# Fitting an antibody Fv to an acyl carrier protein

The starting design is an antibody Fv that sits against an acyl carrier protein from Actinomycetes, mainly through its heavy-chain loops.

Target sequence: MDRVYDRLVTLLSDKFEVDPGQIGPDVTLDELALDSLAVVELYVTLQEEWQVPLDDSAAAADLTVTDVARAVTALLDTTGPSTGHEAVQ

Starting design: VH: EVQLVQSGAEVKKPGSSVKVSCKASGGSFKWNIFSWVRQAPGQGLEWMGGIFLLGNATNYAQKFQGRVTITADESTSTAYMELSSLRSEDTAVYYCARLDLRRDLGYSWGQGTLVTVSS VL: NFMLTQPHSVSESPGKTVTISCTRSSGSIGSNDVYWYQQRPGSAPTTVIYRNNKRPSGVPDRFSGSIDSSSNSASLTISGLKTEDEADYYCQSSESPFSPEVFGGGTKLTVL

Predicted structure:
Amino acid sequence: MDRVYDRLVTLLSDKFEVDPGQIGPDVTLDELALDSLAVVELYVTLQEEWQVPLDDSAAAADLTVTDVARAVTALLDTTGPSTGHEAVQ
Amino acid sequence: EVQLVQSGAEVKKPGSSVKVSCKASGGSFKWNIFSWVRQAPGQGLEWMGGIFLLGNATNYAQKFQGRVTITADESTSTAYMELSSLRSEDTAVYYCARLDLRRDLGYSWGQGTLVTVSS
Amino acid sequence: NFMLTQPHSVSESPGKTVTISCTRSSGSIGSNDVYWYQQRPGSAPTTVIYRNNKRPSGVPDRFSGSIDSSSNSASLTISGLKTEDEADYYCQSSESPFSPEVFGGGTKLTVL
């Protein structure tokens, strides 16, 4: 669904002040001049907005706009975190 | 590029459980979706469920809900599928398959694990 | 949820062309990407078409994929059939990259 992509573009332009003319599906976050802190803040914003468990520890500046949108879209169809996940807390 | 190596064949009694492992080498494990697909003798491919490591999320086919548990261990790059309350109709080859969400070229498949359930 | 329906079997002579259909029961075939897998006897499946019409490296260009919105179906076309193409072929799709996967029932291709 393209609604996540369209919203991501708006978020980048409005909150992160990216020039809309620079945003495209194959453009990476670092090509949009987002530094590592901005990429983490984008992930946190997306987690809150879409209510998905988008782990910000996996945030990377070499992700394309499409990569981020596909990750959010994939997580929208889940029932939440895996109960069998082996994690140290 | 990614190779998936599964654990060996197993013979199980009805009512028991089996846990199949799938070790991935290469690639970015976090962005992978691991699916488990089984194939009974002479039958087609049947999706059982999967795990998406980035979100630590699982999905299960309704048929297997309550009997299947899919987990992963990032430190060893290994996905697991456990099927409980085994019956003779669970005799099948169990495949793990991996999709790289960042570079979607379709599933890469493990070699399969034969699980035979017999008295 | 939707189903993907394939013919149970198809056959054709070496050198000829065969088309295997994959019809979606509800919703549009074009809403989600379709994948095609080849499975030779005793072997694991391998990808021959991804994202509707793309070939992985190493898959011959005689394999092609297409989408037909009017019949709500995807097709795998194999031209210049070789005996090594004899296998089972499965289409697959899902409503999103991590939603429940839907496989077609599989098509046995015999090369006579």

Binder residues are marked HC (heavy chain) or LC (light chain), and unmarked residue numbers belong to the target. Numbering runs sequentially along each chain. Every structure and binding change here comes from a computational model, and none has been observed in an experiment.

The Fv gathers around the target helix that runs through Asp67, Arg70, Ala71, Ala74, Leu75, Asp77 and Thr78. HC Trp31, HC Phe52, HC Leu101 and LC Phe98 cover its nonpolar surface, while HC Leu54 rests on Leu54 and Ala58 alongside. Salt bridges join HC Lys30 to Asp55, HC Arg102 to Asp62 and Asp67, and HC Asp104 to Arg70. Each step is made on the best design so far, called the reference, and compared with it.

## The rim of the interface

What happens with serine in place of HC Asn56 and lysine in place of LC Ser96? Predicted affinity falls. The asparagine only grazes His85, whereas LC Ser96 hydrogen-bonds to Asp77. Lysine might seem a natural partner for that aspartate, but it may be too long for the gap. The model cannot place this variant reliably, and either swap could be responsible.

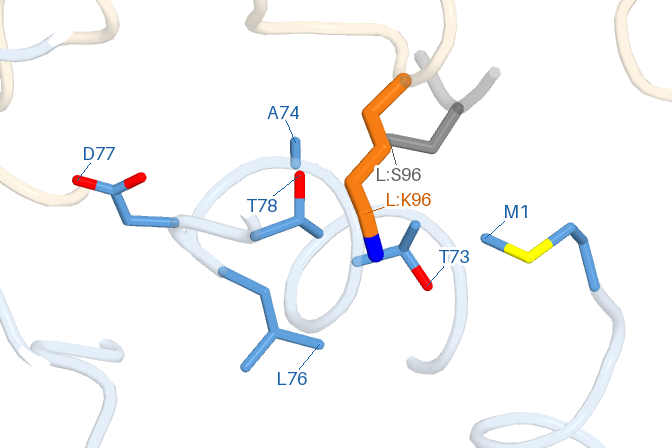
Lysine in place of LC Ser96 near Thr73, Ala74 and Asp77, with the old side chain gray, the new one orange and target residues blue. Only one of the repeated predictions is pictured each time, with dashes for its possible hydrogen bonds; the discussion ignores those that don't recur across predictions.

How does aspartate in place of LC Ser31 fare? Computed binding goes down. This CDR-L1 serine has no lasting contact with the target and the variant's pose is uncertain, so the contacts do not explain the loss.

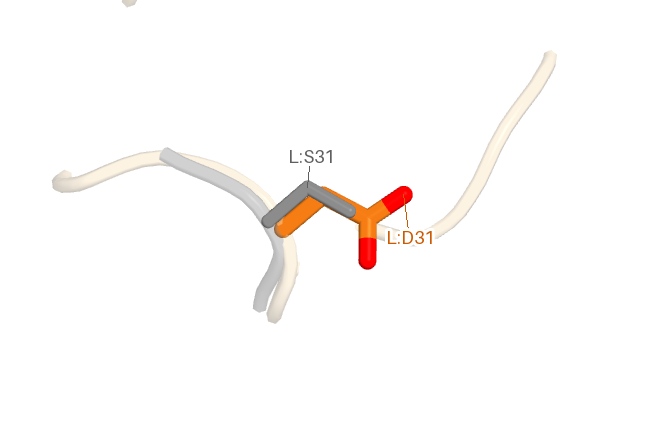
Aspartate in place of LC Ser31, overlaid on the reference pose, with no target residue near enough to draw.

What about threonine in place of HC Asn56, with histidine in place of LC Ser99? The variant is a poorer predicted binder. The original residues merely brush His85 and Asp77, respectively. Branching or extra bulk could disturb the loops, but there is no dependable structure to check that against.

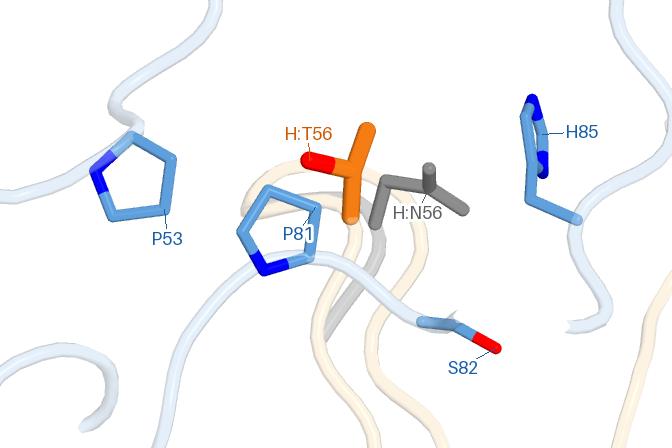
Threonine in place of HC Asn56, overlaid on the reference pose near Pro53, Pro81, Ser82 and His85.

## The nonpolar patch and its borders

Suppose we put valine in place of HC Leu54 and glycine in place of HC Leu101: what follows? Predicted binding is reduced. HC Leu54 lies against the target's Leu54 and Ala58, and HC Leu101 covers Arg70 and Ala71 while its backbone hydrogen-bonds to Arg70. No clear pose emerges for the variant. Both swaps remove nonpolar surface, and glycine may also loosen CDR-H3.

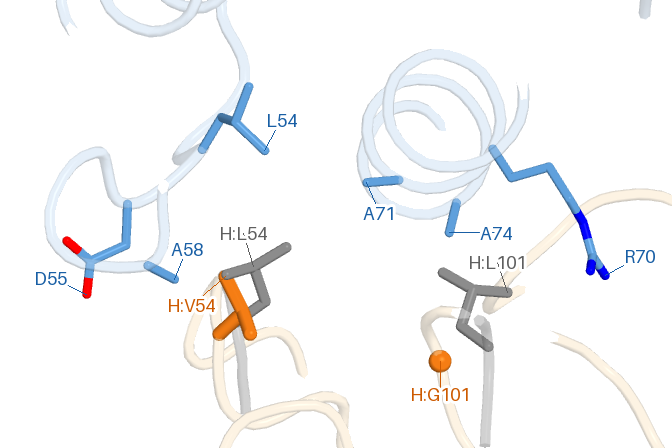
Valine in place of HC Leu54 and glycine in place of HC Leu101, overlaid on the reference pose beside Leu54, Ala58, Arg70 and Ala71.

What comes of tyrosine in place of HC Leu54 and isoleucine in place of LC Phe98? Predicted affinity decreases. Tyrosine may crowd the space by Ala58, while isoleucine gives up the flat ring that lies on Ala74 and Thr78. Both explanations are inferences, since the new contacts cannot be read with confidence.

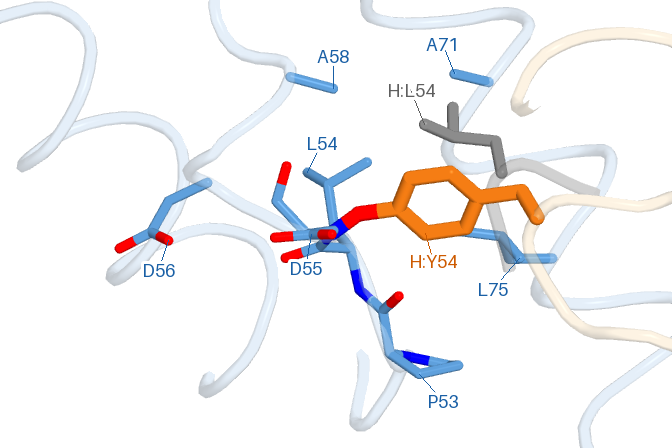
Tyrosine in place of HC Leu54, among Leu54, Asp55, Ala58, Ala71 and Leu75.

How does the design respond to phenylalanine in place of LC Ser96 and tyrosine in place of LC Ser99? Its computed binding goes down. Phenylalanine cannot make the serine's hydrogen bond to Asp77, and two rings may be too bulky beside that carboxylate. Where they would settle is unresolved.

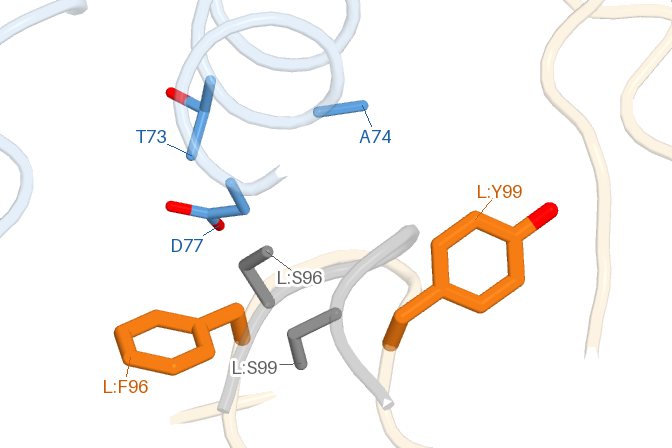
Phenylalanine in place of LC Ser96 and tyrosine in place of LC Ser99, with Thr73, Ala74 and Asp77.

What would you expect from phenylalanine in place of HC Ile51 and aspartate in place of HC Asn56? Predicted binding is essentially unchanged, and the swaps are not kept. Neither new residue holds a steady contact, and of the old pair only the asparagine skims the target, at His85. The pose shifts so that LC Pro97 meets Thr73 while HC Trp31 leaves Leu63, perhaps an even trade.

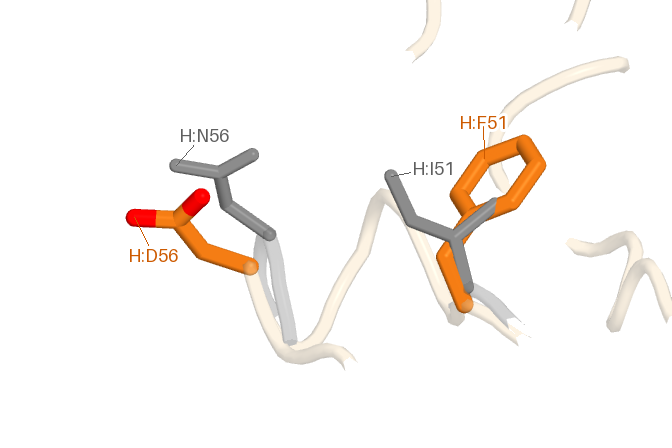
Phenylalanine in place of HC Ile51 and aspartate in place of HC Asn56, with the old binder overlaid on the new pose and no target residue within drawing range.

And tyrosine in place of LC Phe98, on its own? Predicted affinity falls. The only addition is a hydroxyl on the ring that covers Ala74 and Thr78. That group may lack room or a hydrogen-bonding partner, though the modelled complex is too uncertain to tell.

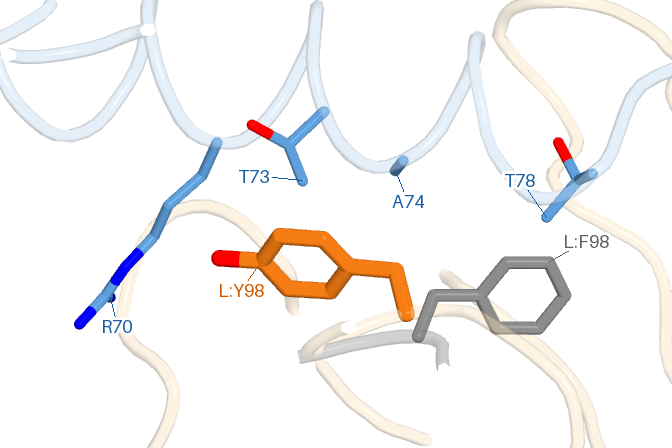
Tyrosine in place of LC Phe98, beside Arg70, Thr73, Ala74 and Thr78.

## CDR-H2 and its neighbors along the helix

What do glycine in place of HC Asn56 and proline in place of HC Thr58 do? They make a poorer predicted binder. Beyond a glancing contact between HC Asn56 and His85, neither original residue engages the target, and the variant has no trustworthy pose. Glycine frees a backbone and proline restricts it, so altered loop shape is a possible cause.

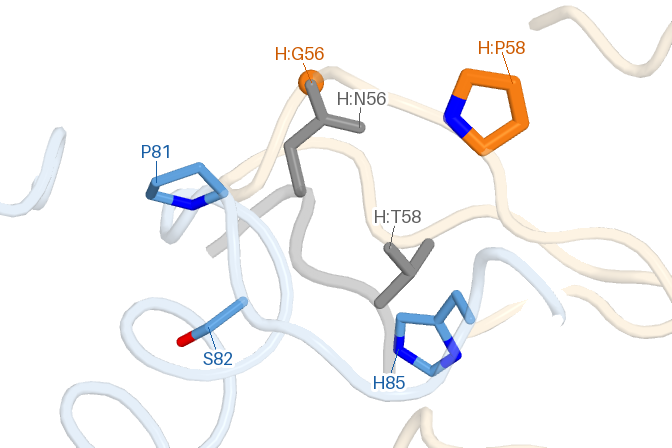
Glycine in place of HC Asn56 and proline in place of HC Thr58, near Pro81, Ser82 and His85.

What is the effect of threonine in place of HC Phe52? Predicted affinity rises, and this variant becomes the reference. The ring touches Ala74 and Leu75, while threonine touches only Ala74. However, the pose shifts, bringing HC Leu54 onto Ala71, HC Leu101 onto Ala74 and HC Asp104 against Arg70. The smaller side chain seems to let its neighbors settle onto the helix.

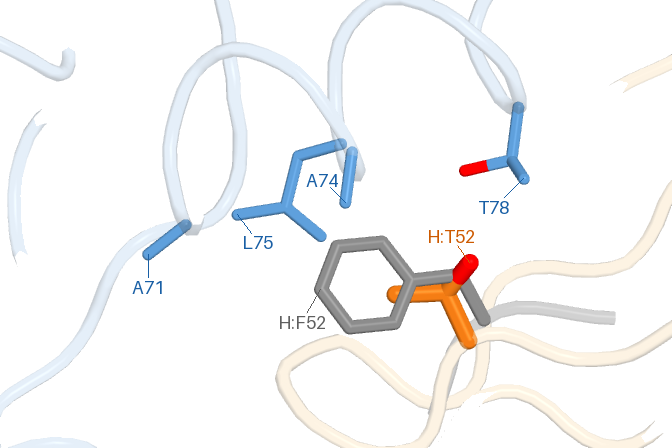
Threonine in place of HC Phe52, facing Ala71, Ala74, Leu75 and Thr78.

What if aspartate in place of LC Ser31 comes with lysine in place of LC Glu101? Predicted binding is improved, and both swaps are carried forward. LC Asp31, like the serine, makes no steady contact. LC Lys101 just reaches Asp77, which the glutamate does not, and in the adjusted pose HC Asn59 hydrogen-bonds to the Asp77 backbone. A positive charge near that aspartate is a plausible benefit, especially as LC Asp31 alone lowers predicted affinity in the starting design, but the lysine is not tested by itself.

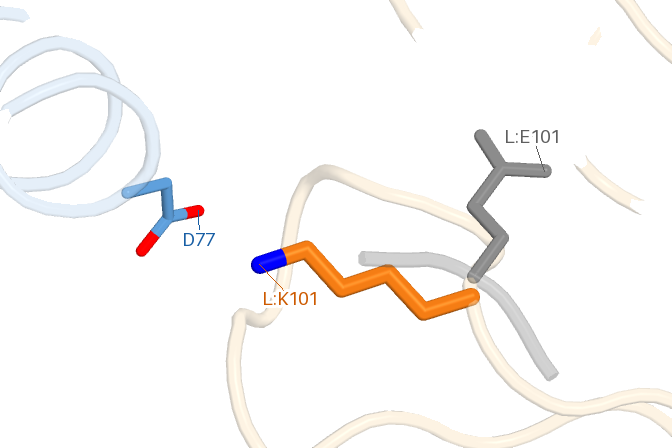
Lysine in place of LC Glu101, shown with Asp77.

Where do valine in place of HC Leu54 and isoleucine in place of HC Leu101 take us? Predicted affinity increases greatly, giving a new reference. HC Val54 keeps the leucine's contacts with Ala58 and Ala71, adds Leu75, and forms a backbone-to-backbone hydrogen bond with Asp55. HC Ile101 retains the Ala74 contact and the backbone bond to Arg70, and also leans on that arginine.

As the Fv shifts, HC Lys30 regains its Asp55 salt bridge and lies against Asp55 and Ala58. In exchange, the HC Asn59 bond to Asp77 goes, as does packing by LC Ser96 on Asp77 and LC Pro97 on Thr73. Side chains that branch near the backbone may suit this alanine-rich surface, although the credit cannot be divided. The same valine appears in an unfavorable step with HC Gly101, so its partner or the surrounding design seems to matter.

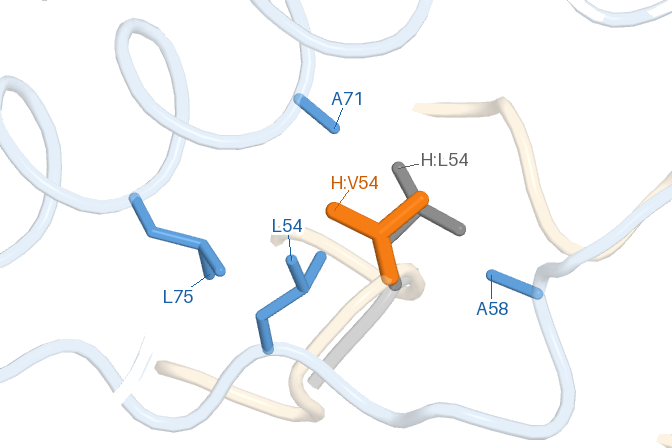
Valine in place of HC Leu54, surrounded by Leu54, Ala58, Ala71 and Leu75.

## The charged flank and the center

What happens with glycine in place of HC Lys30 and tyrosine in place of HC Arg102? Computed binding goes down sharply. In the reference, the lysine pairs with Asp55, and the arginine pairs with Asp67 while its backbone bonds to Arg70. The variant cannot be positioned with confidence, but neither replacement can form a salt bridge, which probably accounts for much of the loss.

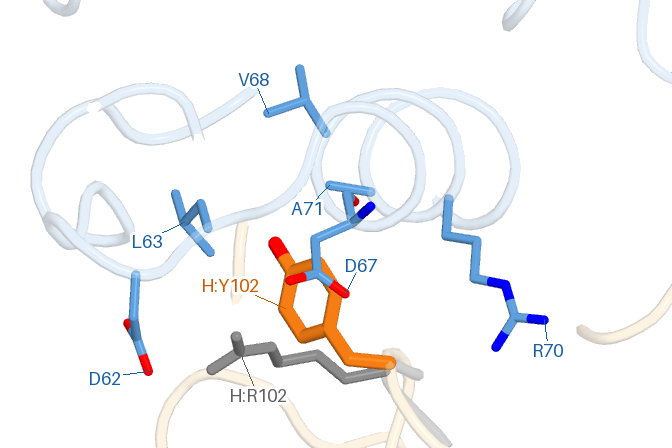
Tyrosine in place of HC Arg102, overlaid on the reference pose near Asp62, Leu63, Asp67 and Arg70.

How about proline in place of HC Gly55? Predicted affinity falls steeply. The glycine sits at the edge of contact with Pro53, Asp55 and Leu75. Proline's ring could crowd them or distort the neighboring backbone bond from HC Val54 to Asp55, though no reliable pose confirms either idea.

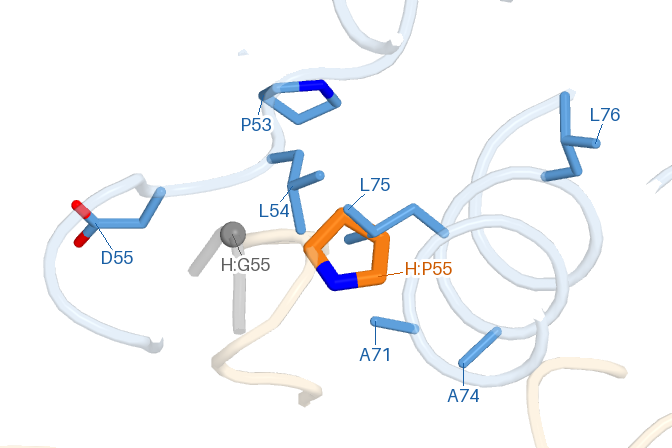
Proline in place of HC Gly55, overlaid on the reference pose beside Pro53, Asp55 and Leu75.

What follows from phenylalanine in place of HC Thr52, together with glycine in place of LC Ser96? This is a far poorer predicted binder. In the current reference, the threonine touches Ala74, Leu75 and Thr78 and hydrogen-bonds to Thr78. The ring instead covers Ala71, Ala74 and Leu75, and in the shifted pose HC Val54 loses Ala71, Leu75 and its bond to Asp55. LC Gly96 also gives up the serine's hydrogen bond to Asp77.

New packing by LC Pro97 on Thr73 and Ala74, and by LC Phe98 on Thr78, does not compensate. The ring appears to compete with the valine for the same surface, although both swaps may contribute.

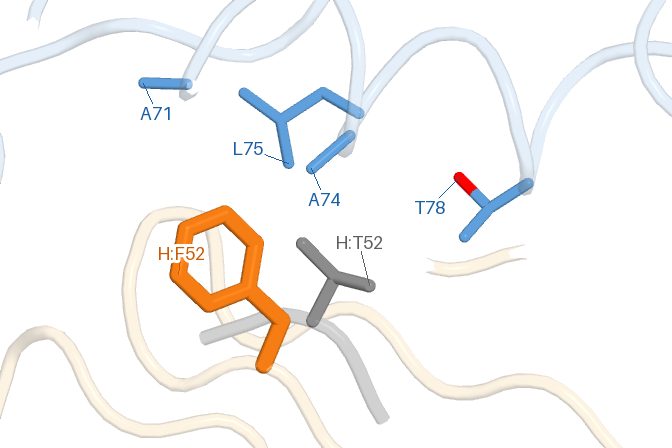
Phenylalanine in place of HC Thr52, with Ala71, Ala74, Leu75 and Thr78.

What of aspartate in place of HC Arg102 and tryptophan in place of HC Asp104? Predicted binding is greatly reduced. The first swap turns Asp67's salt-bridge partner into a like charge, and the second puts a large ring where the aspartate lightly meets Arg70. Repulsion and crowding are both plausible, but the variant's placement remains uncertain.

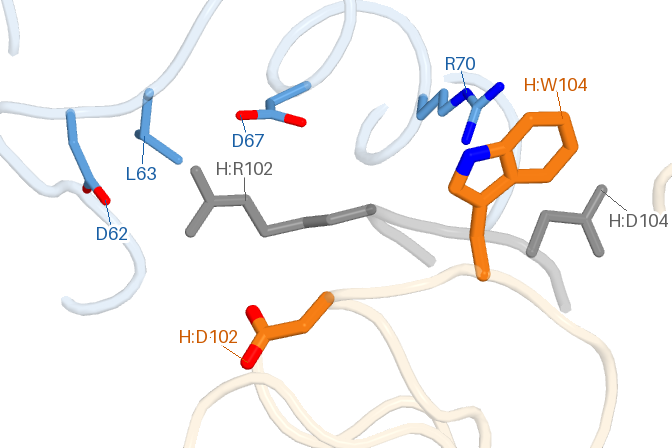
Aspartate in place of HC Arg102 and tryptophan in place of HC Asp104, overlaid on the reference pose with Asp62, Leu63, Asp67 and Arg70.

## The whole interface

The best design carries HC Thr52, HC Val54, HC Ile101, LC Asp31 and LC Lys101. It is a far better predicted binder than the start, and its interface is modelled with confidence.

Final design: VH: EVQLVQSGAEVKKPGSSVKVSCKASGGSFKWNIFSWVRQAPGQGLEWMGGITLVGNATNYAQKFQGRVTITADESTSTAYMELSSLRSEDTAVYYCARLDIRRDLGYSWGQGTLVTVSS VL: NFMLTQPHSVSESPGKTVTISCTRSSGSIGDNDVYWYQQRPGSAPTTVIYRNNKRPSGVPDRFSGSIDSSSNSASLTISGLKTEDEADYYCQSSESPFSPKVFGGGTKLTVL

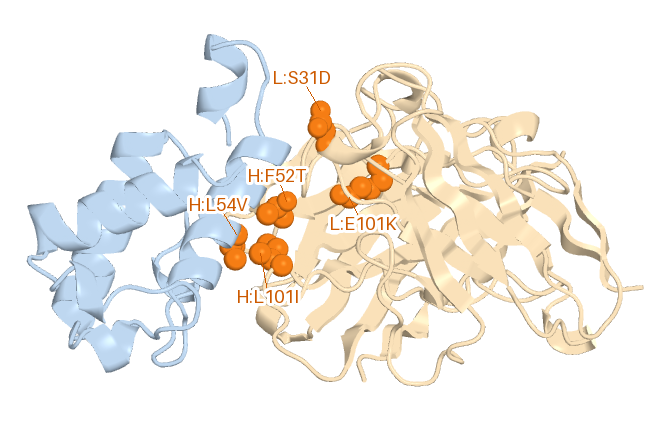
The final complex, with the target pale blue, the binder pale orange and the side chains that differ from the start as orange spheres.

So what does this target want? Over Ala58, Ala71, Ala74 and Leu75, the predictions favor compact, branched side chains: HC Thr52, whose hydroxyl can bond to Thr78, and the nonpolar pair HC Val54 and HC Ile101, whose backbones bond to Asp55 and Arg70. Aromatic rings flank them, with HC Trp31 reaching Leu63 and LC Phe98 lying along the helix from Arg70 to Asp77.

Around this center, the predictions favor positive or hydrogen-bonding partners for the target's aspartates: HC Lys30 for Asp55, HC Arg102 for Asp67, and the small LC Ser96 for Asp77, with LC Lys101 nearby.

Single swaps argue against phenylalanine at HC position 52, proline at HC position 55 and tyrosine at LC position 98. Paired swaps suggest, less certainly, that predicted binding also suffers from adding bulk at LC Ser96, stripping the side chain from HC position 101, or removing the positive charges that face Asp55 and Asp67.